# Nanobody swaps at a barstar domain interface

The target is a barstar (barnase inhibitor) domain-containing protein from Micromonospora.

Target sequence: MVDEHAGRVPDWLIVCHDGDLDVSGAVVLAGATTRTRAGFFAALASVLALPAYLGETWDALSDVLRDRLDAGPLTVLITDAGQLLVDEPSDQHGLLLAVLGDLATSAPHPLRVVLNETAPS

Starting nanobody, numbered sequentially along the chain: EVQLVESGGGLVQPGRSLTLSCAASGFPDPDSAMGWYRQAPGKQRELVAAIGTTMASYADSVKGRFTISRDNAKNSIYLQMNSLRPEDTALYYCARFDFEGLIWEIVWGQGTQVTVSS

Predicted starting complex, target first:
């Protein structure tokens, strides 16, 4: 995101198709739970034990994840990632990218997001 | 192919306001999110604000001072910047977020310079 082509594929976002990928320490979201924005927020809140009021806006998600990133690095693995926000219009994908990218570049500890096309066995 | 053209940058005194505009040419998807980024010398490009069809998101440093808006009839987004500070000095880029499958890309404009100085 910092050179002439930086925004094409963000460094914090990894797309893979590999059931053997080692993502030790990652919080894991099943893709089937993430088809809508509300589902994605609920799934993320569950795995991170976030407050019940999460999920109304992308700004609210950003605030809560920033607080989590103050405490340390975070790696999020989404399995069967073709499901992510698939029931939402394309603006929700773009807003997700914008919010996660801002966190990845501005938060004190690293954020990584791994999108694995493969469902777990 | 979508191209983005920014305008409205300039030199202004601290405390003043500016409005940036970004027009998308080609045949942009009106449902795609767009946004503003900025890059100061020696720093990484950072998000300022993003807007979808119904929702917007702001960087903490600009909340309450900057407002992003969208006019789909003109395929344009705007950034109203109030209470400008010297640290807002940067090259401001319009961005459009393209998504297809698991391919996530950002289309960038050329940028418009904002300088906040006495």

All structures and binding effects described here come from computation, not from measurement.

## The three CDR loops

Problem: What happens when the binder's CDR3 takes W104→L and I106→H?

Solution: The variant ranks far lower than the start, which remains the incumbent. Originally, W104 lies against target L13, H93, L96 and L97, and I106 also meets L97. The variant has no reliable placement on the target, so its contacts are unknown, and neither swap can be blamed alone.

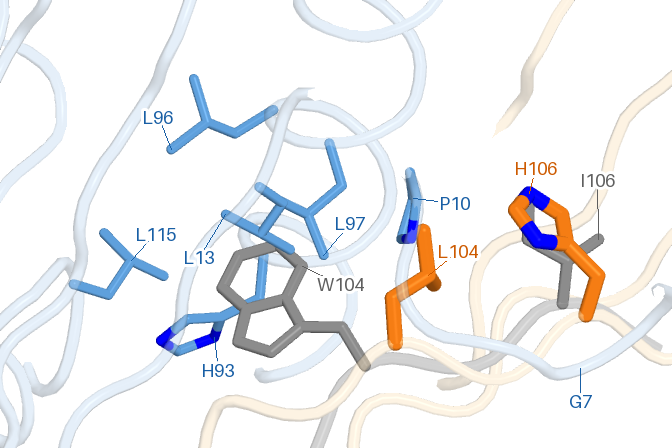
W104→L and I106→H near target L13, H93 and L97, with old side chains gray, new ones orange and target residues blue. Only one of the repeated predictions is pictured each time, with dashes for its possible hydrogen bonds; the text counts only contacts that most of the models share.

Problem: How does M55→R fare in CDR2?

Solution: Predicted affinity is lower. Methionine rests on target R37 and T57. Arginine hydrogen-bonds to the backbone of target E56 but brings its positive charge close to R37, and repulsion probably outweighs the new bond.

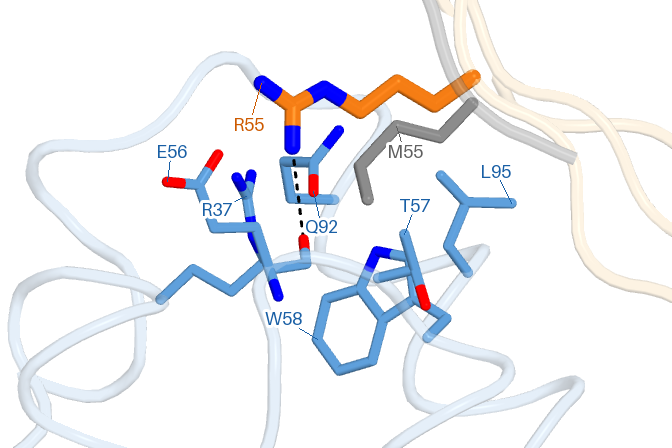
M55→R near target R37, E56 and T57.

Problem: What does D31→H do in CDR1?

Solution: The ranking is essentially unchanged, and D31 stays. Histidine keeps the backbone-to-backbone hydrogen bond with target D91 and adds a backbone bond to target S90. Main-chain contacts like these may depend little on the side chain.

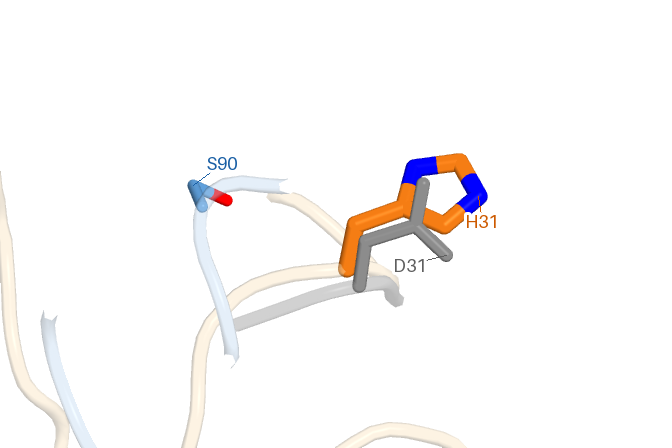
D31→H beside target S90.

Problem: What about the neighboring swap, S32→A?

Solution: It is favored by the calculation and enters the incumbent. Both residues only graze target S90 and D91, so the benefit is probably indirect. Binder D29 gains a hydrogen bond to S90 while binder D31 loses its backbone bond with D91, suggesting that CDR1 settles differently.

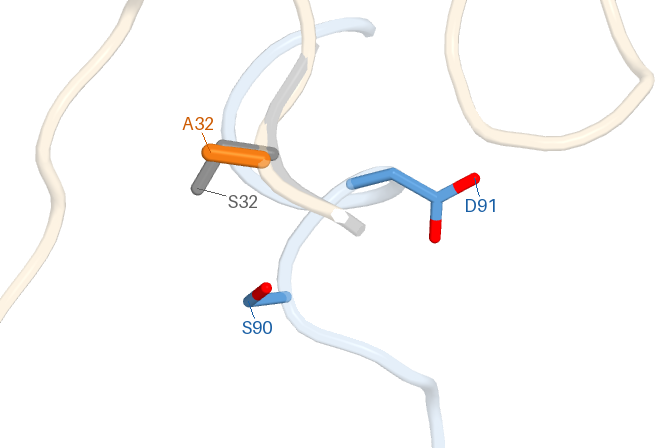
S32→A near target S90 and D91.

Problem: How does S57→I in CDR2 perform together with E105→T in CDR3?

Solution: Predicted affinity is higher, and both swaps carry forward. Serine's hydrogen bond to target D59 gives way to isoleucine packing against target W58, D59, A98 and V99. Threonine keeps the contact with target G7 and adds R8. Covering the hydrophobic patch plausibly helps, although the two contributions cannot be separated.

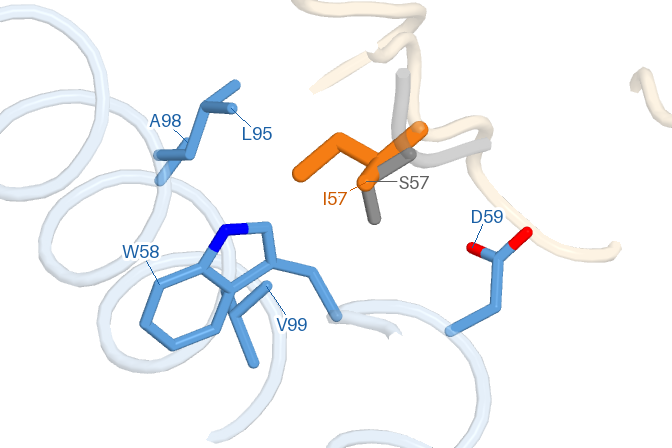
S57→I among target W58, D59, A98 and V99.

## The target helix around G94 and its surroundings

Problem: What follows from A33→Q in CDR1 with F99→W in CDR3?

Solution: The predicted effect is negative. In the incumbent, A33 nestles against target D91, G94 and L95, and F99 meets target H93. The variant docks differently, with glutamine at target I14 and V15 and tryptophan on target V9, P10, L13 and L97. One or both larger side chains may not fit the original arrangement.

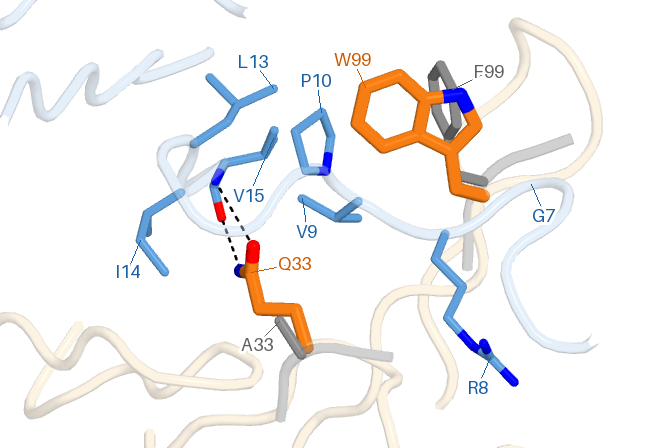
A33→Q and F99→W near target P10, L13, I14 and V15, with the old binder laid onto the new pose.

Problem: How does the calculation treat A33→S paired with G52→N in CDR2?

Solution: The pair is strongly disfavored. No dependable pose emerges, so only the old contacts offer clues. Binder A33 lies on the target helix, and G52 just brushes target D91 and L95. Added polarity or bulk could be hard to accommodate there.

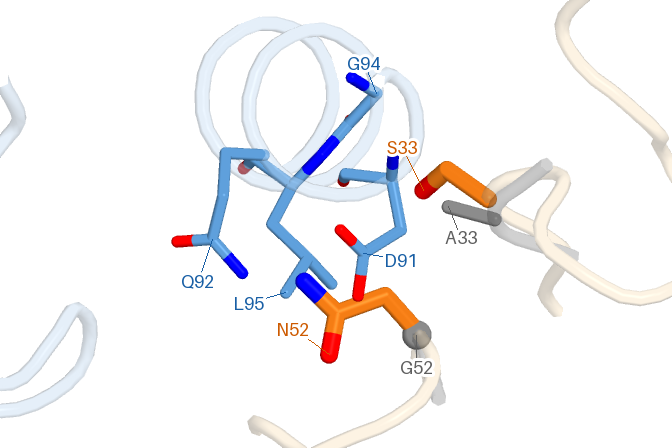
A33→S and G52→N near target D91, G94 and L95, with the variant laid onto the incumbent's pose.

Problem: What does D31→H do in the present incumbent?

Solution: The predicted effect is again neutral, and the swap is not kept. D31 now only skims target S90 and D91. Histidine restores the backbone bond with D91, but binder D60 loses its salt bridge to target R66, and these changes may cancel.

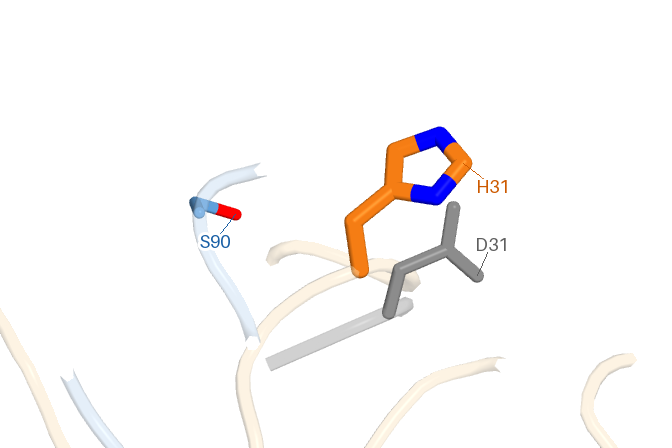
D31→H next to target S90.

Problem: Where does I106→D in CDR3 rank?

Solution: It ranks lower. Isoleucine shares a backbone hydrogen bond with target R8, whereas aspartate holds no lasting contact, and binder F97 also slips off target A98. A charge with no partner may suit this spot poorly.

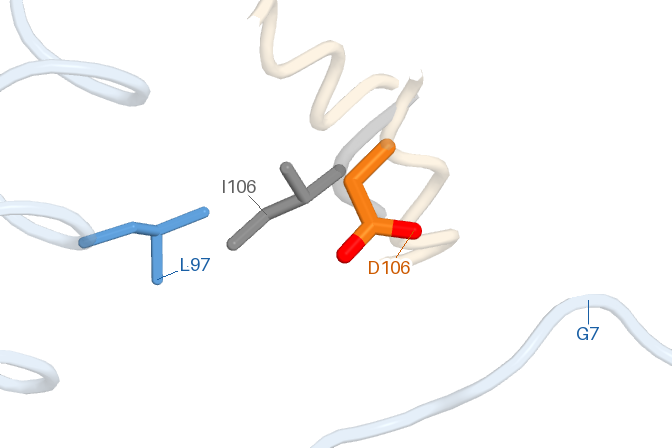
I106→D near target G7 and L97.

Problem: What is the effect of A33→L combined with T105→Y?

Solution: The combination is disfavored by the calculation. Leucine keeps target G94 and L95 but leaves D91, while tyrosine adds target H5 and V9 to threonine's G7 and R8. Binder D29, I57 and D60 lose their respective contacts with target S90, W58 and R66, which may cost more than tyrosine's wider reach provides.

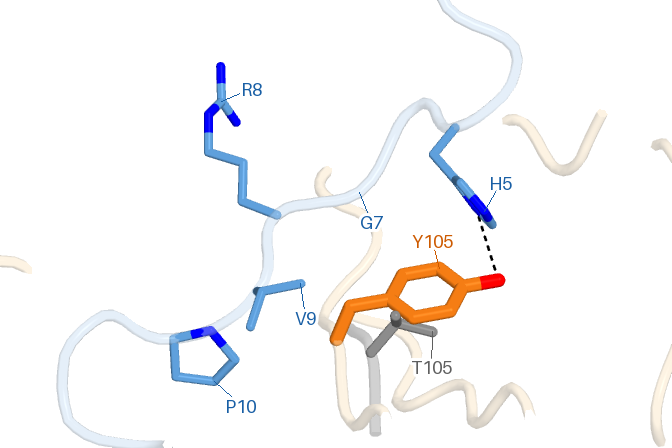
T105→Y alongside target H5, G7, R8 and V9.

Problem: How do D31→L and I57→E fare together?

Solution: Predicted affinity is lower. Position 31 stays at the fringe of target S90 and D91. Glutamate at 57 still touches target W58 and V99, but loses A98 and approaches the negative charge of D59. That repulsion is the likelier cause, though it is not tested alone.

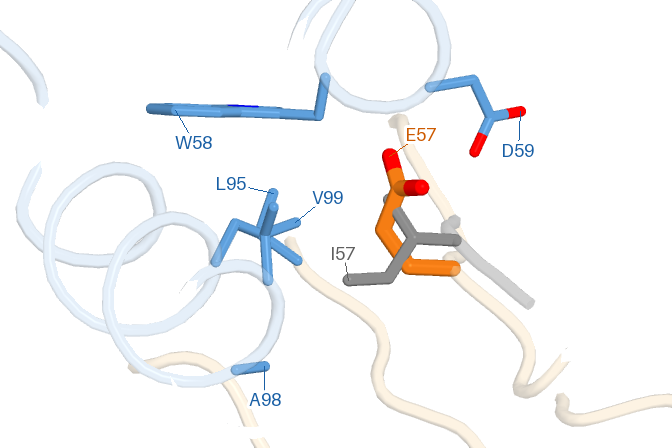
I57→E near target W58, D59 and V99.

Problem: What does A33→L do by itself?

Solution: The predicted effect is strongly negative. Leucine touches target D91, G94 and L95 just as alanine does, yet binder I57 loses target W58 and binder D60 loses its salt bridge to target R66. The extra bulk probably shifts the binder on the helix. The milder penalty alongside T105→Y suggests that tyrosine partly compensates.

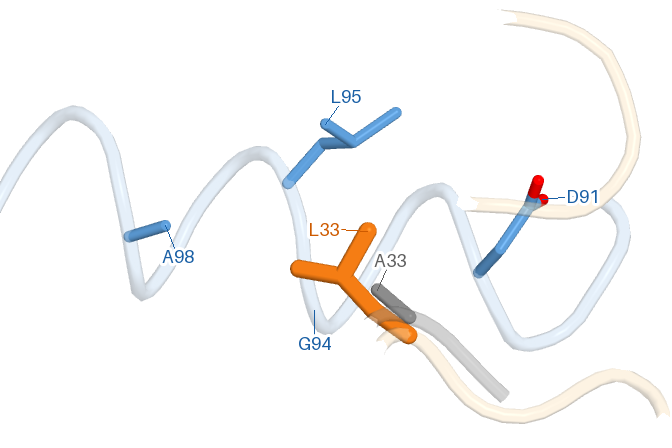
A33→L against target D91, G94 and L95.

## Around target H93 and R37

Problem: What comes of F99→T and I106→T in CDR3?

Solution: The variant ranks about level with the incumbent, which stays. T99 contacts target H93 as phenylalanine does. T106 lacks the backbone bond with target R8 and only brushes G7, R8 and L97. Neither large hydrophobic side chain appears essential.

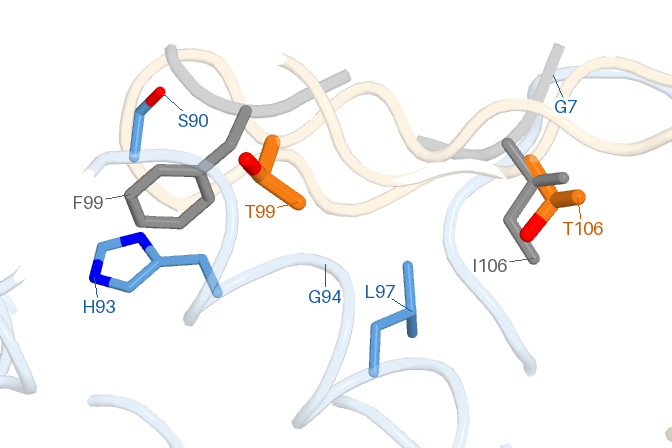
F99→T and I106→T near target G7, H93 and L97.

Problem: How does W104→D fare in the same loop?

Solution: It ranks higher and becomes the incumbent. Tryptophan here contacts target L13, L84, L96, L97 and L115. Aspartate keeps only L97 of these, but rests against target H93 and hydrogen-bonds to it, and the backbone of binder L102 gains a bond to H93 too. These polar contacts seem to be worth more than the broad hydrophobic coverage.

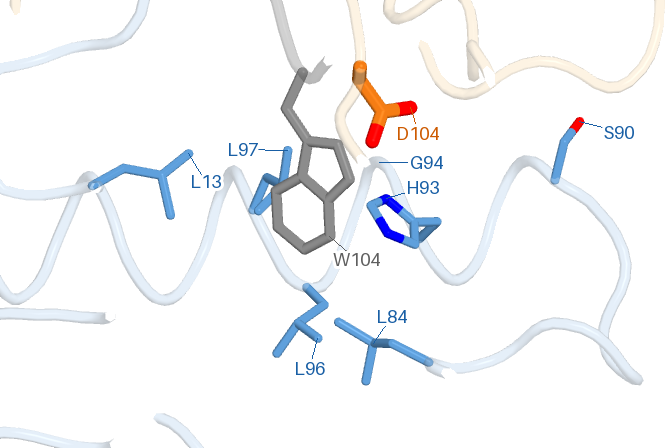
W104→D among target L13, L84, H93 and L97.

Problem: What happens with D29→K in CDR1 and A50→D in CDR2?

Solution: Predicted affinity is far lower. In the incumbent, D29 lightly touches target S90, and A50 skims target L95 and A98. The variant cannot be placed with confidence. Burying a carboxylate beside those nonpolar residues could explain this, but the charge reversal at 29 may contribute.

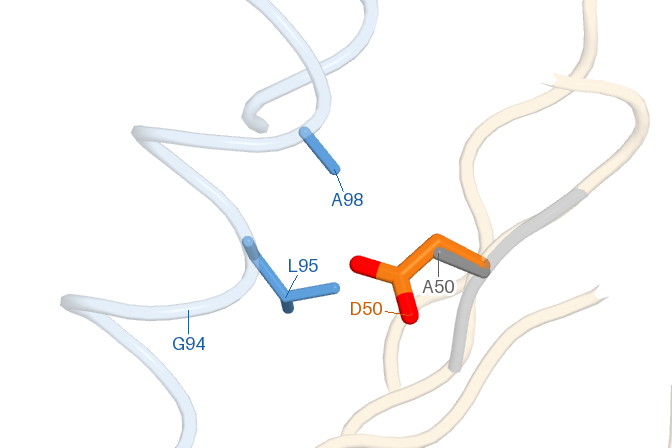
A50→D near target G94, L95 and A98, with the variant laid onto the incumbent's pose.

Problem: What is the effect of M55→E in CDR2 with F99→Y in CDR3?

Solution: The predicted effect is positive, and both swaps are kept. Where methionine simply lies against target R37 and T57, glutamate forms a salt bridge with R37, contacts T57 and W58, and hydrogen-bonds to the W58 backbone. Tyrosine meets target S90 and H93, as phenylalanine does. Given the arginine result at 55, charge pairing is the likely explanation, although glutamate is not tested alone.

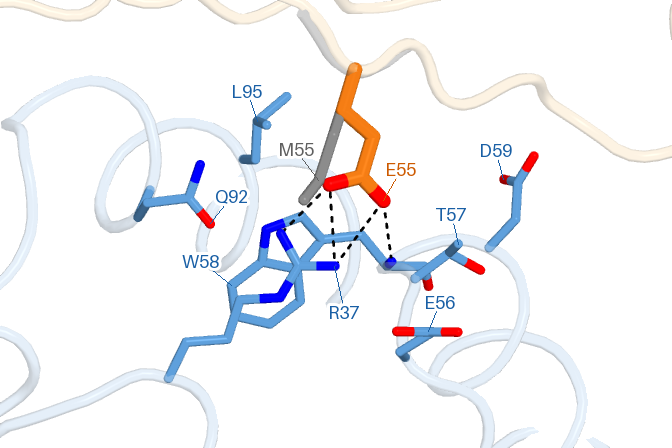
M55→E near target R37, T57 and W58.

Problem: What does one extra methylene do in D104→E?

Solution: This swap is disfavored by the calculation. Glutamate keeps target L97 but loses both the packing and the hydrogen bond with target H93. Since the charge is the same, side-chain length appears to matter.

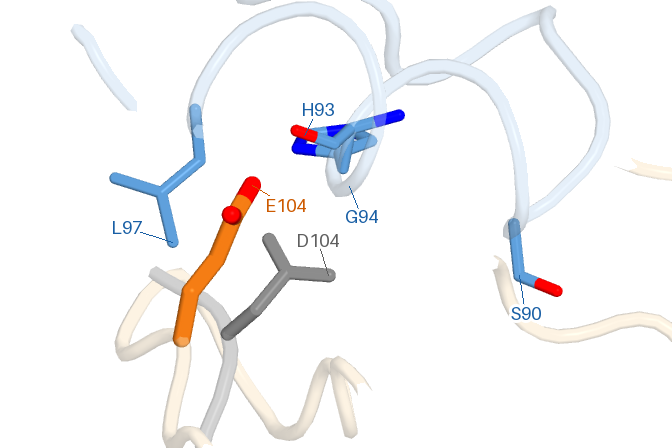
D104→E beside target H93 and L97.

Problem: Where does D31→N in CDR1 with L102→N in CDR3 rank?

Solution: The pair ranks lower, so the incumbent stands. N31 preserves the backbone bond with target D91. Leucine at 102 lies against target V15, A81 and E117, whereas asparagine scarcely reaches E117. Lost hydrophobic packing is the probable cause, though the swaps come together and binder E55, I57 and D60 each lose a contact as well.

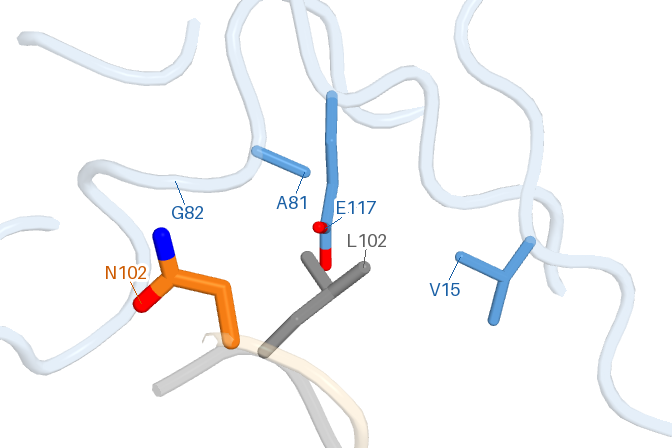
L102→N near target V15, A81 and E117.

## The whole interface

The best design carries S32→A, M55→E, S57→I, F99→Y, W104→D and E105→T. It ranks far higher than the start, and its interface is predicted with confidence.

Final sequence: EVQLVESGGGLVQPGRSLTLSCAASGFPDPDAAMGWYRQAPGKQRELVAAIGTTEAIYADSVKGRFTISRDNAKNSIYLQMNSLRPEDTALYYCARFDYEGLIDTIVWGQGTQVTVSS

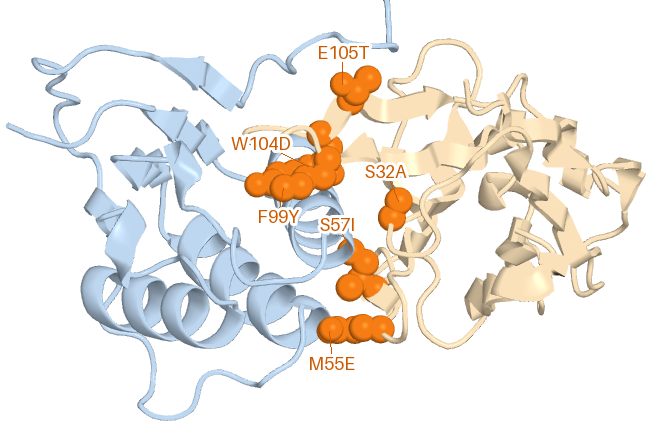
The final complex, with the target pale blue, the binder pale orange and the side chains that differ from the start as orange spheres.

The predictions favor a binder that fits closely over the target helix around G94. Alanine suits binder positions 32 and 33, while binder L47 and F97 supply hydrophobic contact and binder T53 hydrogen-bonds to target D91. In CDR2, they favor glutamate at 55 facing target R37, and a hydrophobic side chain at 57 against target W58 and V99. In CDR3, they favor the short aspartate at 104 for target H93, and leucine at 102 for target V15 and A81. The preferences at 55, 57 and 102 rest largely on paired swaps. Binder positions 31 and 99 appear more tolerant.

The calculation argues against bulk at binder position 33, positive charge at 55, the longer glutamate at 104 and aspartate at 106. With less certainty, it also suggests avoiding acids at 50 and 57, a larger residue at 52 and a polar replacement at 102.